# Side chains at a nanobody interface with a VapC ribonuclease

The target is a PIN domain ribonuclease of the VapC toxin family: MIVLDASALVEAITDLGDRGQQVREVMMGDGDWAMPAHGPTEVANALRGLRLARLTTDAEFHGQLALLQRMELVLFPVSPLLGRVADLAMNAAAYDAAYLALGEVLEARVLTIDRKLATVPGAHADVHVVPVG

The starting binder is a nanobody: EVQLVESGGGLVQPGGSLRLSCAASGFTLLEYYMYWVRQAPGKGLEWVSYIMPFGDKTKYPDSVKGRFTISRDNAKNTLYLQMNSLRPEDTAVYYCAKEDFIKGGSMLDYRGQGTLVTVSS

Modelled complex:
């Protein structure tokens, strides 16, 4: 089981940062994909942002949302994570802290393209950052 | 029900060109990451191109960039690989492959039987 950060999943879907194939290869190596329950909404909002910035077309945006809708994600309630989110509050936004907390609870690595997740003081999750290629 | 049938391989001299075709049935090409991969004699599989679902964005490794072009004809549900400036090291069996990462499936599970390309003088 692997915890998908929203940044990693956006890159896997869009390949706009030229790391999408690398992210998908890591995902294919572990077929059980976990997110906090807000994860798909965060991804959808990022995809909307790319469309508004004209980095994607209408056809791409709708196709990417349809792809997200079809993905077999294992979604976890956030409420059980809030104790760890509170412990990390001085060092991470709640959205980011929820991914780290989920990784700790599941004993699963957190896949991200955002280096900041790997540098959160007090976090115990194993964070896999896909490097800029 | 998923079927991929590669064709267009053959013997060609160095510097020559070939166009490979992949007829797909049982699914819509546009909805999937579609790859061309190759296997040289005694070697592992190497990807040589892919095309993004729902768009025309394409990727190539440095070994073939500028020489190979992937394309998709959505009306014919057919994937193509135009190979130019062919070299002896391009000699391989070429496969088209479907990547279904939505379910965590491997592209190795969804490929055709391949078509042989031999580049020799």
């Amino acid at each position: 089981m692997i915890v998908l950060d929203a940044s990693a999943l956006v890159e896997a879907i869009t390949d706009l940062g030229d790391r999408g194939q690398q992210v998908r290869e890591v995902m294919m190596g572990d077929g059980d994909w976990a997110m906090p329950a807000h994860g798909p909404t965060e991804v959808a909002n990022a995809l909307r942002g790319l469309r508004l910035a004209r980095l994607t077309t209408d056809a791409e945006f709708h196709g990417q949302l349809a792809l997200l809708q079809r993905m077999e994600l294992v979604l976890f309630p956030v409420s059980p994570l809030l104790g760890r989110v509170a412990d990390l509050a001085m060092n991470a936004a709640a959205y980011d802290a929820a991914y780290l907390a989920l990784g700790e609870v599941l004993e699963a690595r957190v896949l991200t393209i955002d280096r900041k997740l790997a540098t959160v003081p007090g976090a115990h999750a194993d964070v896999h950052v896909v490097p800029v290629g | 029900e998923v079927q991929l049938v590669e064709s267009g391989g053959g013997l060609v001299q160095p510097g020559g060109s070939l166009r490979l075709s992949c007829a797909a049935s049982g699914f819509t090409l546009l909805e999937y990451y579609m790859y061309w991969v190759r296997q040289a004699p005694g070697k592992g599989l190497e990807w040589v191109s892919y095309i993004m679902p729902f768009g025309d964005k394409t990727k190539y490794p440095d070994s073939v960039k500028g020489r190979f072009t992937i394309s998709r004809d959505n009306a014919k549900n057919t994937l193509y690989l135009q190979m130019n400036s062919l070299r002896p090291e391009d000699t391989a069996v070429y496969y088209c492959a479907k990547e279904d990462f939505i379910k965590g499936g491997s592209m190795l599970d969804y490929r055709g039987q391949g078509t042989l390309v031999t580049v020799s003088s």

Numbering runs sequentially along each chain, not by an antibody scheme. The target site includes helical residues A12 to T14, Q21, R24, M27, M28, E60, G63, L67 and R70, strand residue W33, and loop residues D15, D18, M71 and E72. The binder's CDR1 lies against A12, I13 and R24, its CDR2 meets the acidic loop around D15, and its CDR3 covers a largely hydrophobic patch around M27 and L67.

All structures and outcomes here come from computation, not measurement. Each variant is made from, and compared with, the best design so far, called the reference.

## 1. P53Y

For the P53Y variant, the interface is predicted to bind worse. Binder P53 in CDR2 has no steady target contact, and tyrosine leaves the complex without a reliable pose. Proline may support the loop's shape, though the contacts offer no explanation.

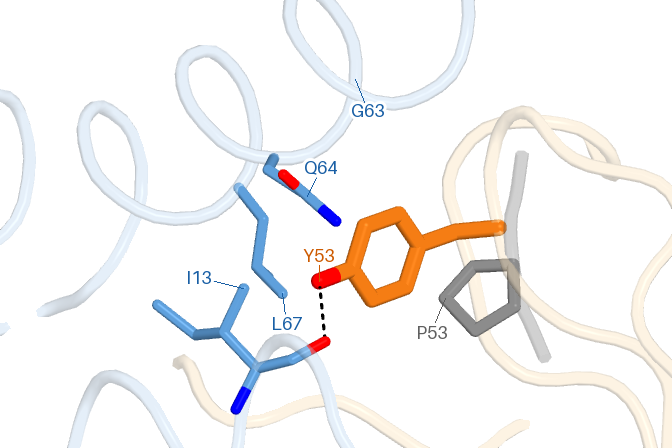
P53Y near target I13, G63, Q64 and L67, with the old side chain gray, the new one orange and target residues blue. In every panel, a dashed line is a polar contact in that particular model; only those that persist from model to model count as bonds in the text.

## 2. Y50E

The Y50E variant's predicted affinity sinks below that of the reference. Binder Y50 in CDR2 hydrogen-bonds to target D15 and rests against Q21. The glutamate variant cannot be placed confidently, plausibly because it loses the ring and brings a negative charge toward D15.

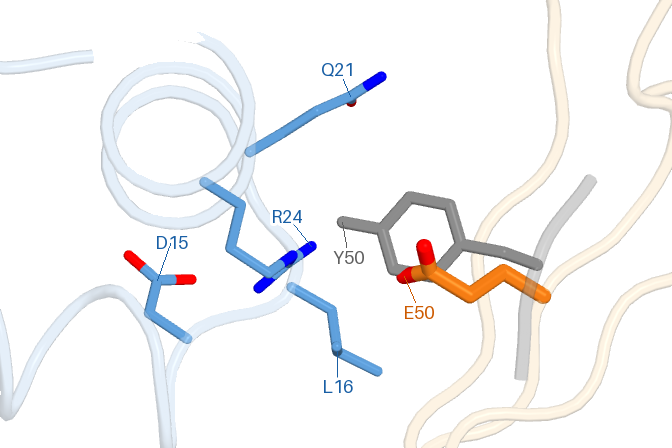
Y50E with target D15, L16, Q21 and R24.

## 3. G55S

Variant G55S, modelled against the target, shows a gain in affinity. Binder G55 in CDR2 only grazes target E60, whereas serine packs against it and forms a hydrogen bond. That bond appears to outweigh lost packing of binder W47 on target Q21 and binder F101 on target M28. G55S is carried forward.

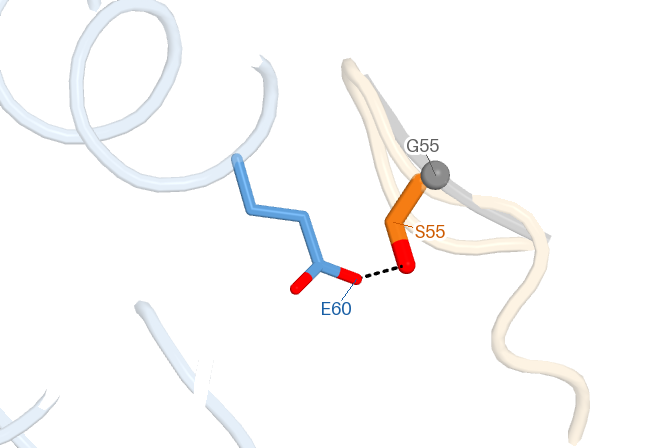
G55S with target E60.

## 4. K57V

Next to the reference, the K57V variant is expected to bind worse. Binder K57 in CDR2 brushes target T14, D15 and L16, while valine only brushes E60. Binder W47, K59 and F101 gain contacts, but losing a positive charge near the acidic loop may matter more.

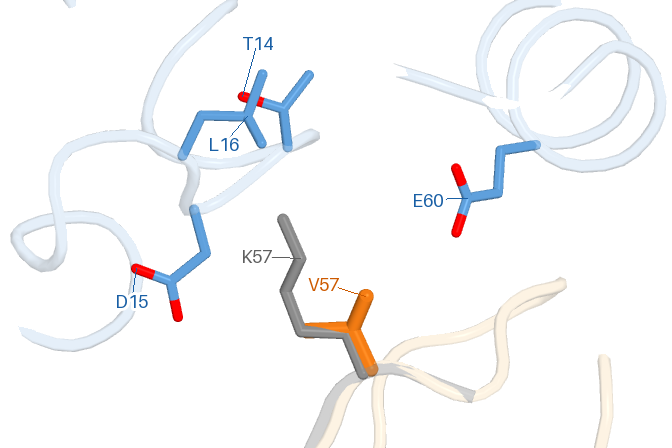
K57V with target T14, D15, L16 and E60.

## 5. Y50E

The predicted effect of Y50E on binding, now alongside G55S, is strongly unfavorable. Tyrosine's bond to target D15 and packing on Q21 again give way to an uncertain pose, consistent with repulsion between two acidic side chains.

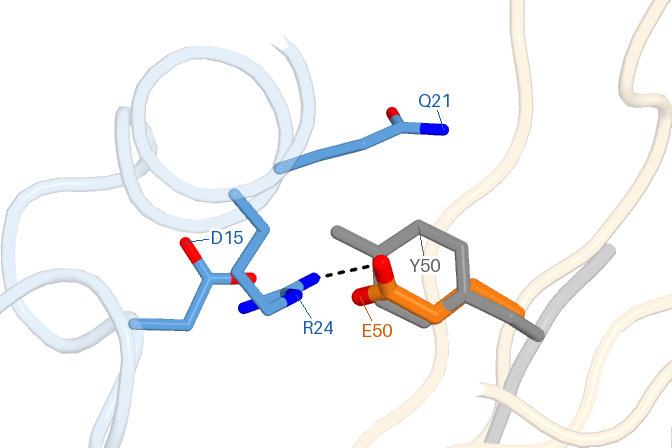
Y50E with target D15, Q21 and R24.

## 6. Y33G

For the Y33G variant, the modelled interface binds far worse. Binder Y33 in CDR1 hydrogen-bonds to the backbone of target A12 and I13 and lies against R24 and L67. Glycine has no side chain to fill that space, and no dependable pose emerges.

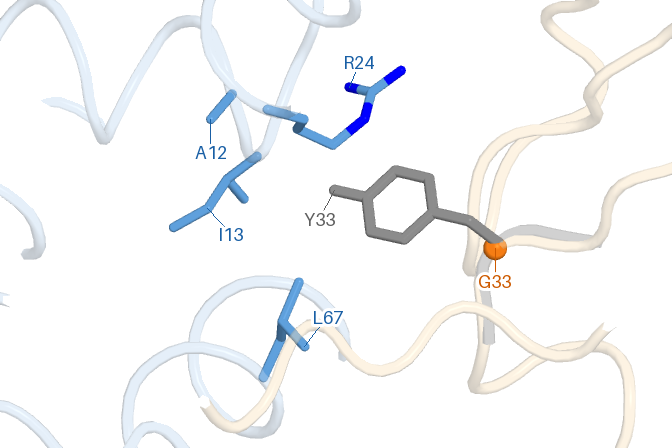
Y33G with target A12, I13, R24 and L67.

## 7. F101L

The F101L variant's predicted affinity rises far above that of the reference. Binder F101 in CDR3 contacts target A12, R24, M27, W33, L67 and M71. Leucine keeps R24, M27 and M71 and adds I13, while binder Y50 gains packing on target D15. A smaller, more flexible hydrophobic side chain seems to fit this patch better. F101L joins the reference.

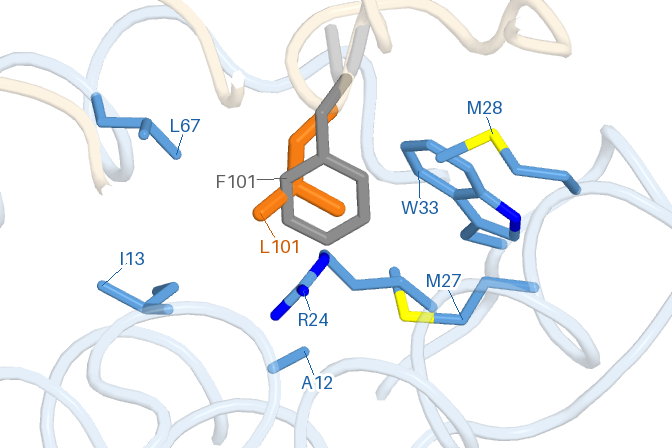
F101L with target A12, I13, R24, M27, M28, W33 and L67.

## 8. P53I

Next to the reference, the P53I variant is predicted to bind far worse. Isoleucine packs against target L67, which proline only skims, but binder Y50 loses its packing on target D15. As with tyrosine, the cost may lie in giving up proline's backbone constraint.

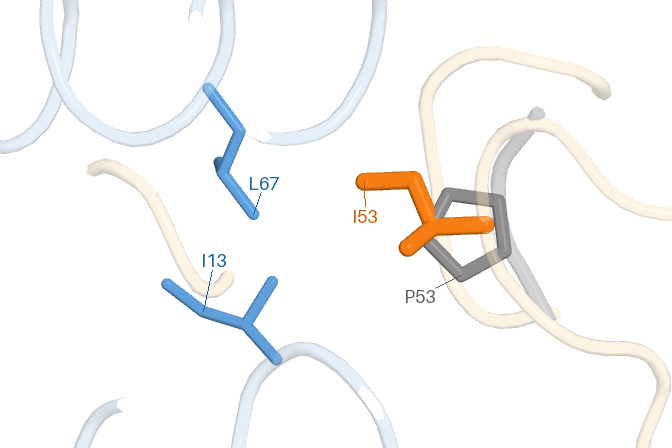
P53I with target I13 and L67.

## 9. M52N

The computed effect of M52N on binding is strongly unfavorable. Binder M52 in CDR2 rests on target T14 and D15, whereas asparagine hydrogen-bonds to D15 and the I13 backbone. Binder K59 gains a bond to the backbone of target G17, but binder S55 loses its bond to target E60. The new polar contacts apparently cannot repay that loss and the missing methionine packing.

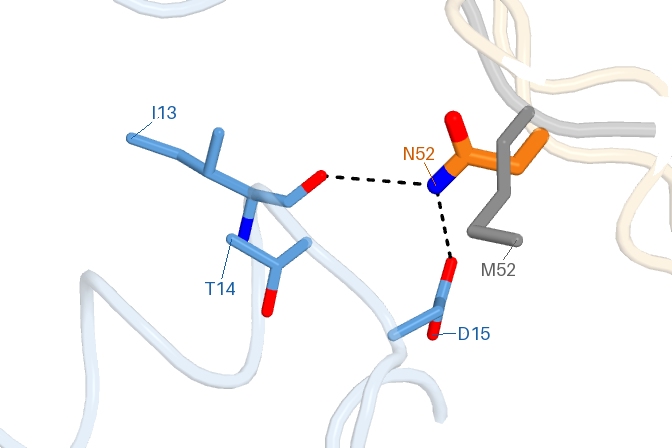
M52N with target I13, T14 and D15.

## 10. K103S

For the K103S variant, the interface is predicted to bind better. Binder K103 in CDR3 lies against target E72 without forming a salt bridge. Serine hardly reaches E72, and binder Y33 gains packing on target D15. The contacts give no clear cause, though confining a long lysine may cost more than it returns. K103S is carried forward.

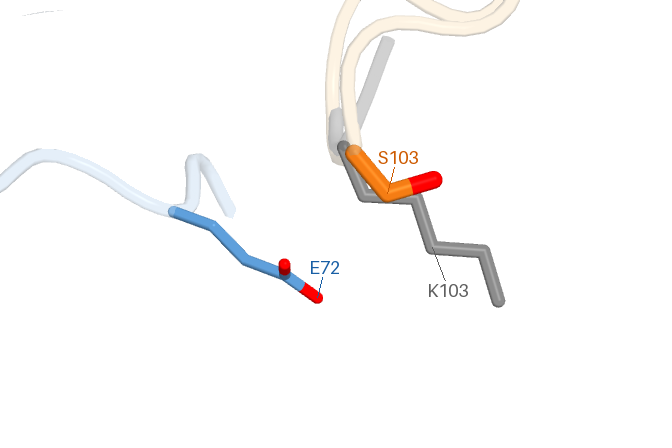
K103S with target E72.

## 11. D100W

The D100W variant's predicted affinity falls far below that of the reference. Binder D100 in CDR3 grazes target M28 and W33, and tryptophan similarly grazes M28 and R70. Packing shifts elsewhere, with some gains, but binder Y33 loses its hydrogen bond to target R24 and binder I102 leaves target L67. The bulky ring may disturb its neighbors.

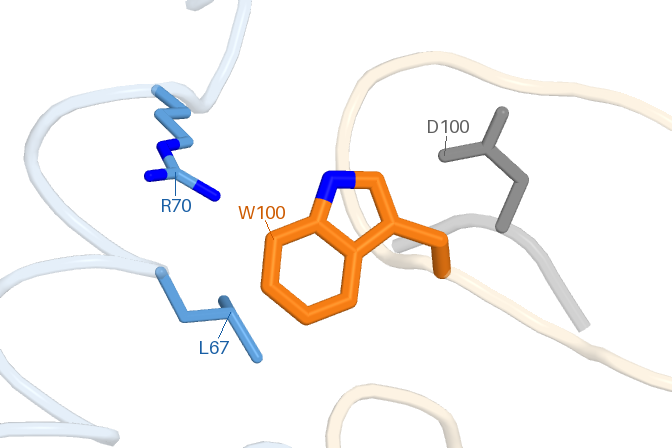
D100W with target L67 and R70.

## 12. Y35Q

Variant Y35Q, modelled against the target, shows a large loss in affinity. Binder Y35 in CDR1 hydrogen-bonds to target R24, while glutamine only brushes Q21, presumably lacking the reach. Binder L101 also loses its packing on target I13.

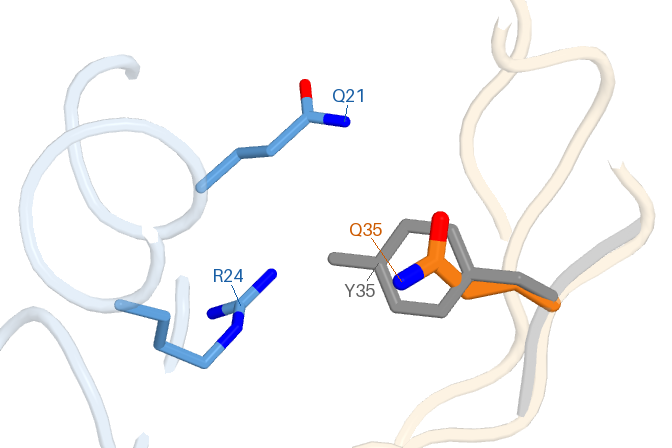
Y35Q with target Q21 and R24.

## 13. K57Y

Next to the reference, the K57Y variant is expected to bind worse. Binder K57 here just touches target L16, whereas tyrosine packs against D15. As with valine, the result suggests that positive charge near the acidic loop is worth more than added contact.

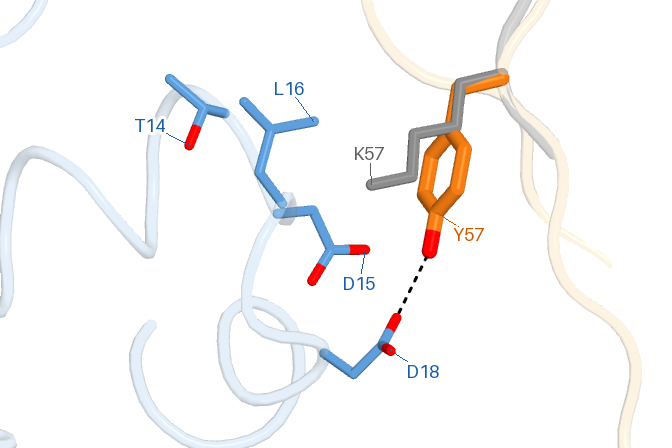
K57Y with target T14, D15, L16 and D18.

## 14. Y50R

The predicted effect of Y50R on binding is strongly unfavorable. Binder Y50 bonds to target D15 and packs against D15 and Q21, while arginine yields no reliable pose. Since both charges fare poorly, the position probably needs tyrosine's neutral ring and hydroxyl.

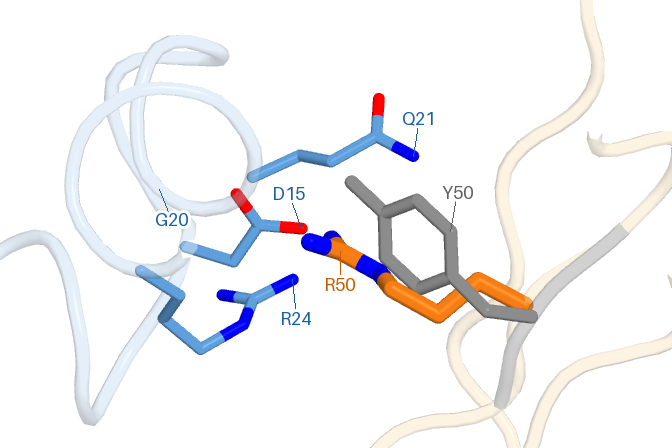
Y50R laid onto the earlier design's pose, with target D15, G20, Q21 and R24.

## 15. L101R

For the L101R variant, the modelled interface binds far worse. Binder L101 sits among target I13, R24, M27 and L67, and the arginine variant cannot be placed with confidence. Burying a positive charge in a greasy patch beside target R24 is the likely problem.

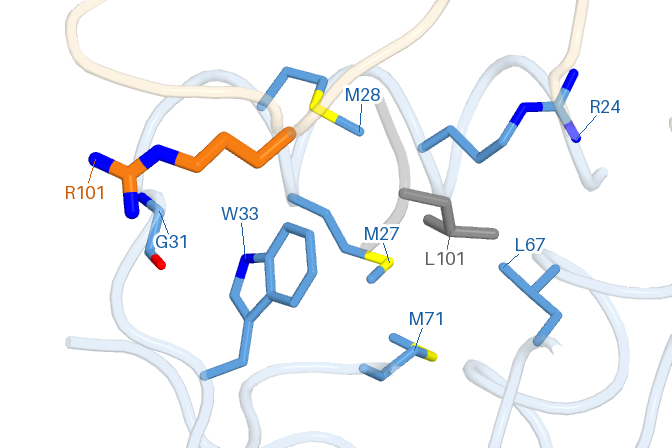
L101R laid onto the earlier design's pose, with target residues including R24, M27, L67 and M71.

## 16. Y33N

The Y33N variant's predicted affinity sinks far below that of the reference. Binder Y33 now bonds to target R24 as well as the A12 and I13 backbone, and packs against D15 and R24. Asparagine gives no dependable pose, perhaps being too short and polar to cover this surface.

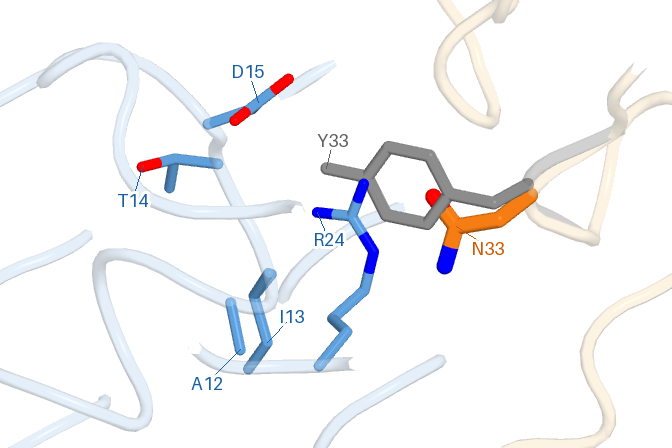
Y33N laid onto the earlier design's pose, with target A12, I13, T14, D15 and R24.

## 17. Y33L

Variant Y33L, modelled against the target, shows about the same affinity. Leucine gives up tyrosine's hydrogen bonds but still packs against target R24. Binder Y50 and M52 gain contacts with R24, possibly offsetting losses that include binder Y35's bond to it. Taken with glycine and asparagine, this suggests that hydrophobic bulk matters most here. The reference keeps tyrosine.

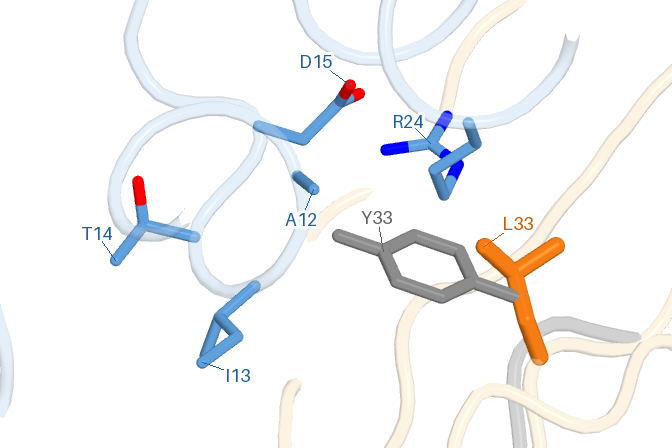
Y33L with target A12, I13, T14, D15 and R24.

## 18. S106V

Next to the reference, the S106V variant is predicted to bind worse. Binder S106 in CDR3 rests against target M28. Valine only grazes that methionine, although binder L101 gains contact with it. The branched side chain may fit less comfortably than serine.

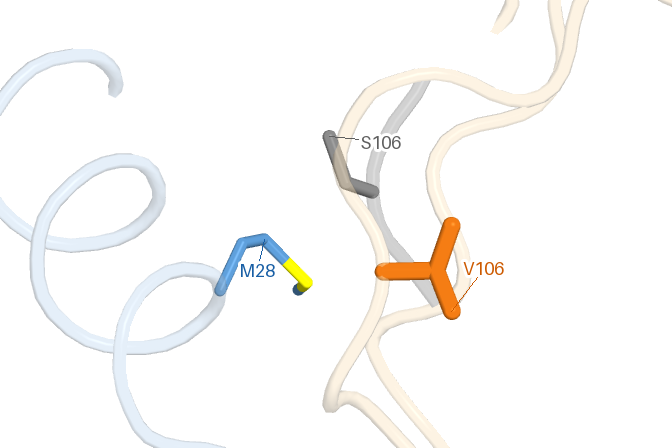
S106V with target M28.

## What this target wants

The best design carries G55S+F101L+K103S. It has a confidently modelled interface and is predicted to bind far better than the start.

Its sequence is: EVQLVESGGGLVQPGGSLRLSCAASGFTLLEYYMYWVRQAPGKGLEWVSYIMPFSDKTKYPDSVKGRFTISRDNAKNTLYLQMNSLRPEDTAVYYCAKEDLISGGSMLDYRGQGTLVTVSS

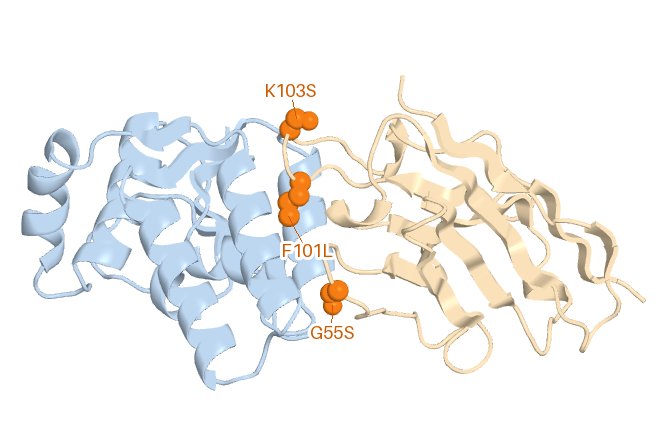
The final complex, with the target pale blue, the binder pale orange and side chains that differ from the start as orange spheres.

The predictions favor a binder that surrounds target R24, using a salt bridge from E99, a hydrogen bond from Y35, and tyrosine or leucine at position 33. The adjacent hydrophobic patch prefers leucine at binder position 101, with binder I102 covering target L67 and R70 and pairing with the backbone of E72.

At the acidic loop, the favored arrangement puts binder Y50 on target D15, binder M52 on target T14, and binder K59 in a salt bridge with target D18. Among the residues tried, the binder does best with proline at 53, lysine at 57, a serine at 55 that bonds to target E60, and small serines at 103 and 106.

The predictions disfavor charge at binder position 50, arginine at 101, glycine or asparagine at 33, shorter polar replacements at 35 and 52, and tryptophan at 100. Added contacts alone are a poor guide, since several variants gain them and still lose predicted affinity.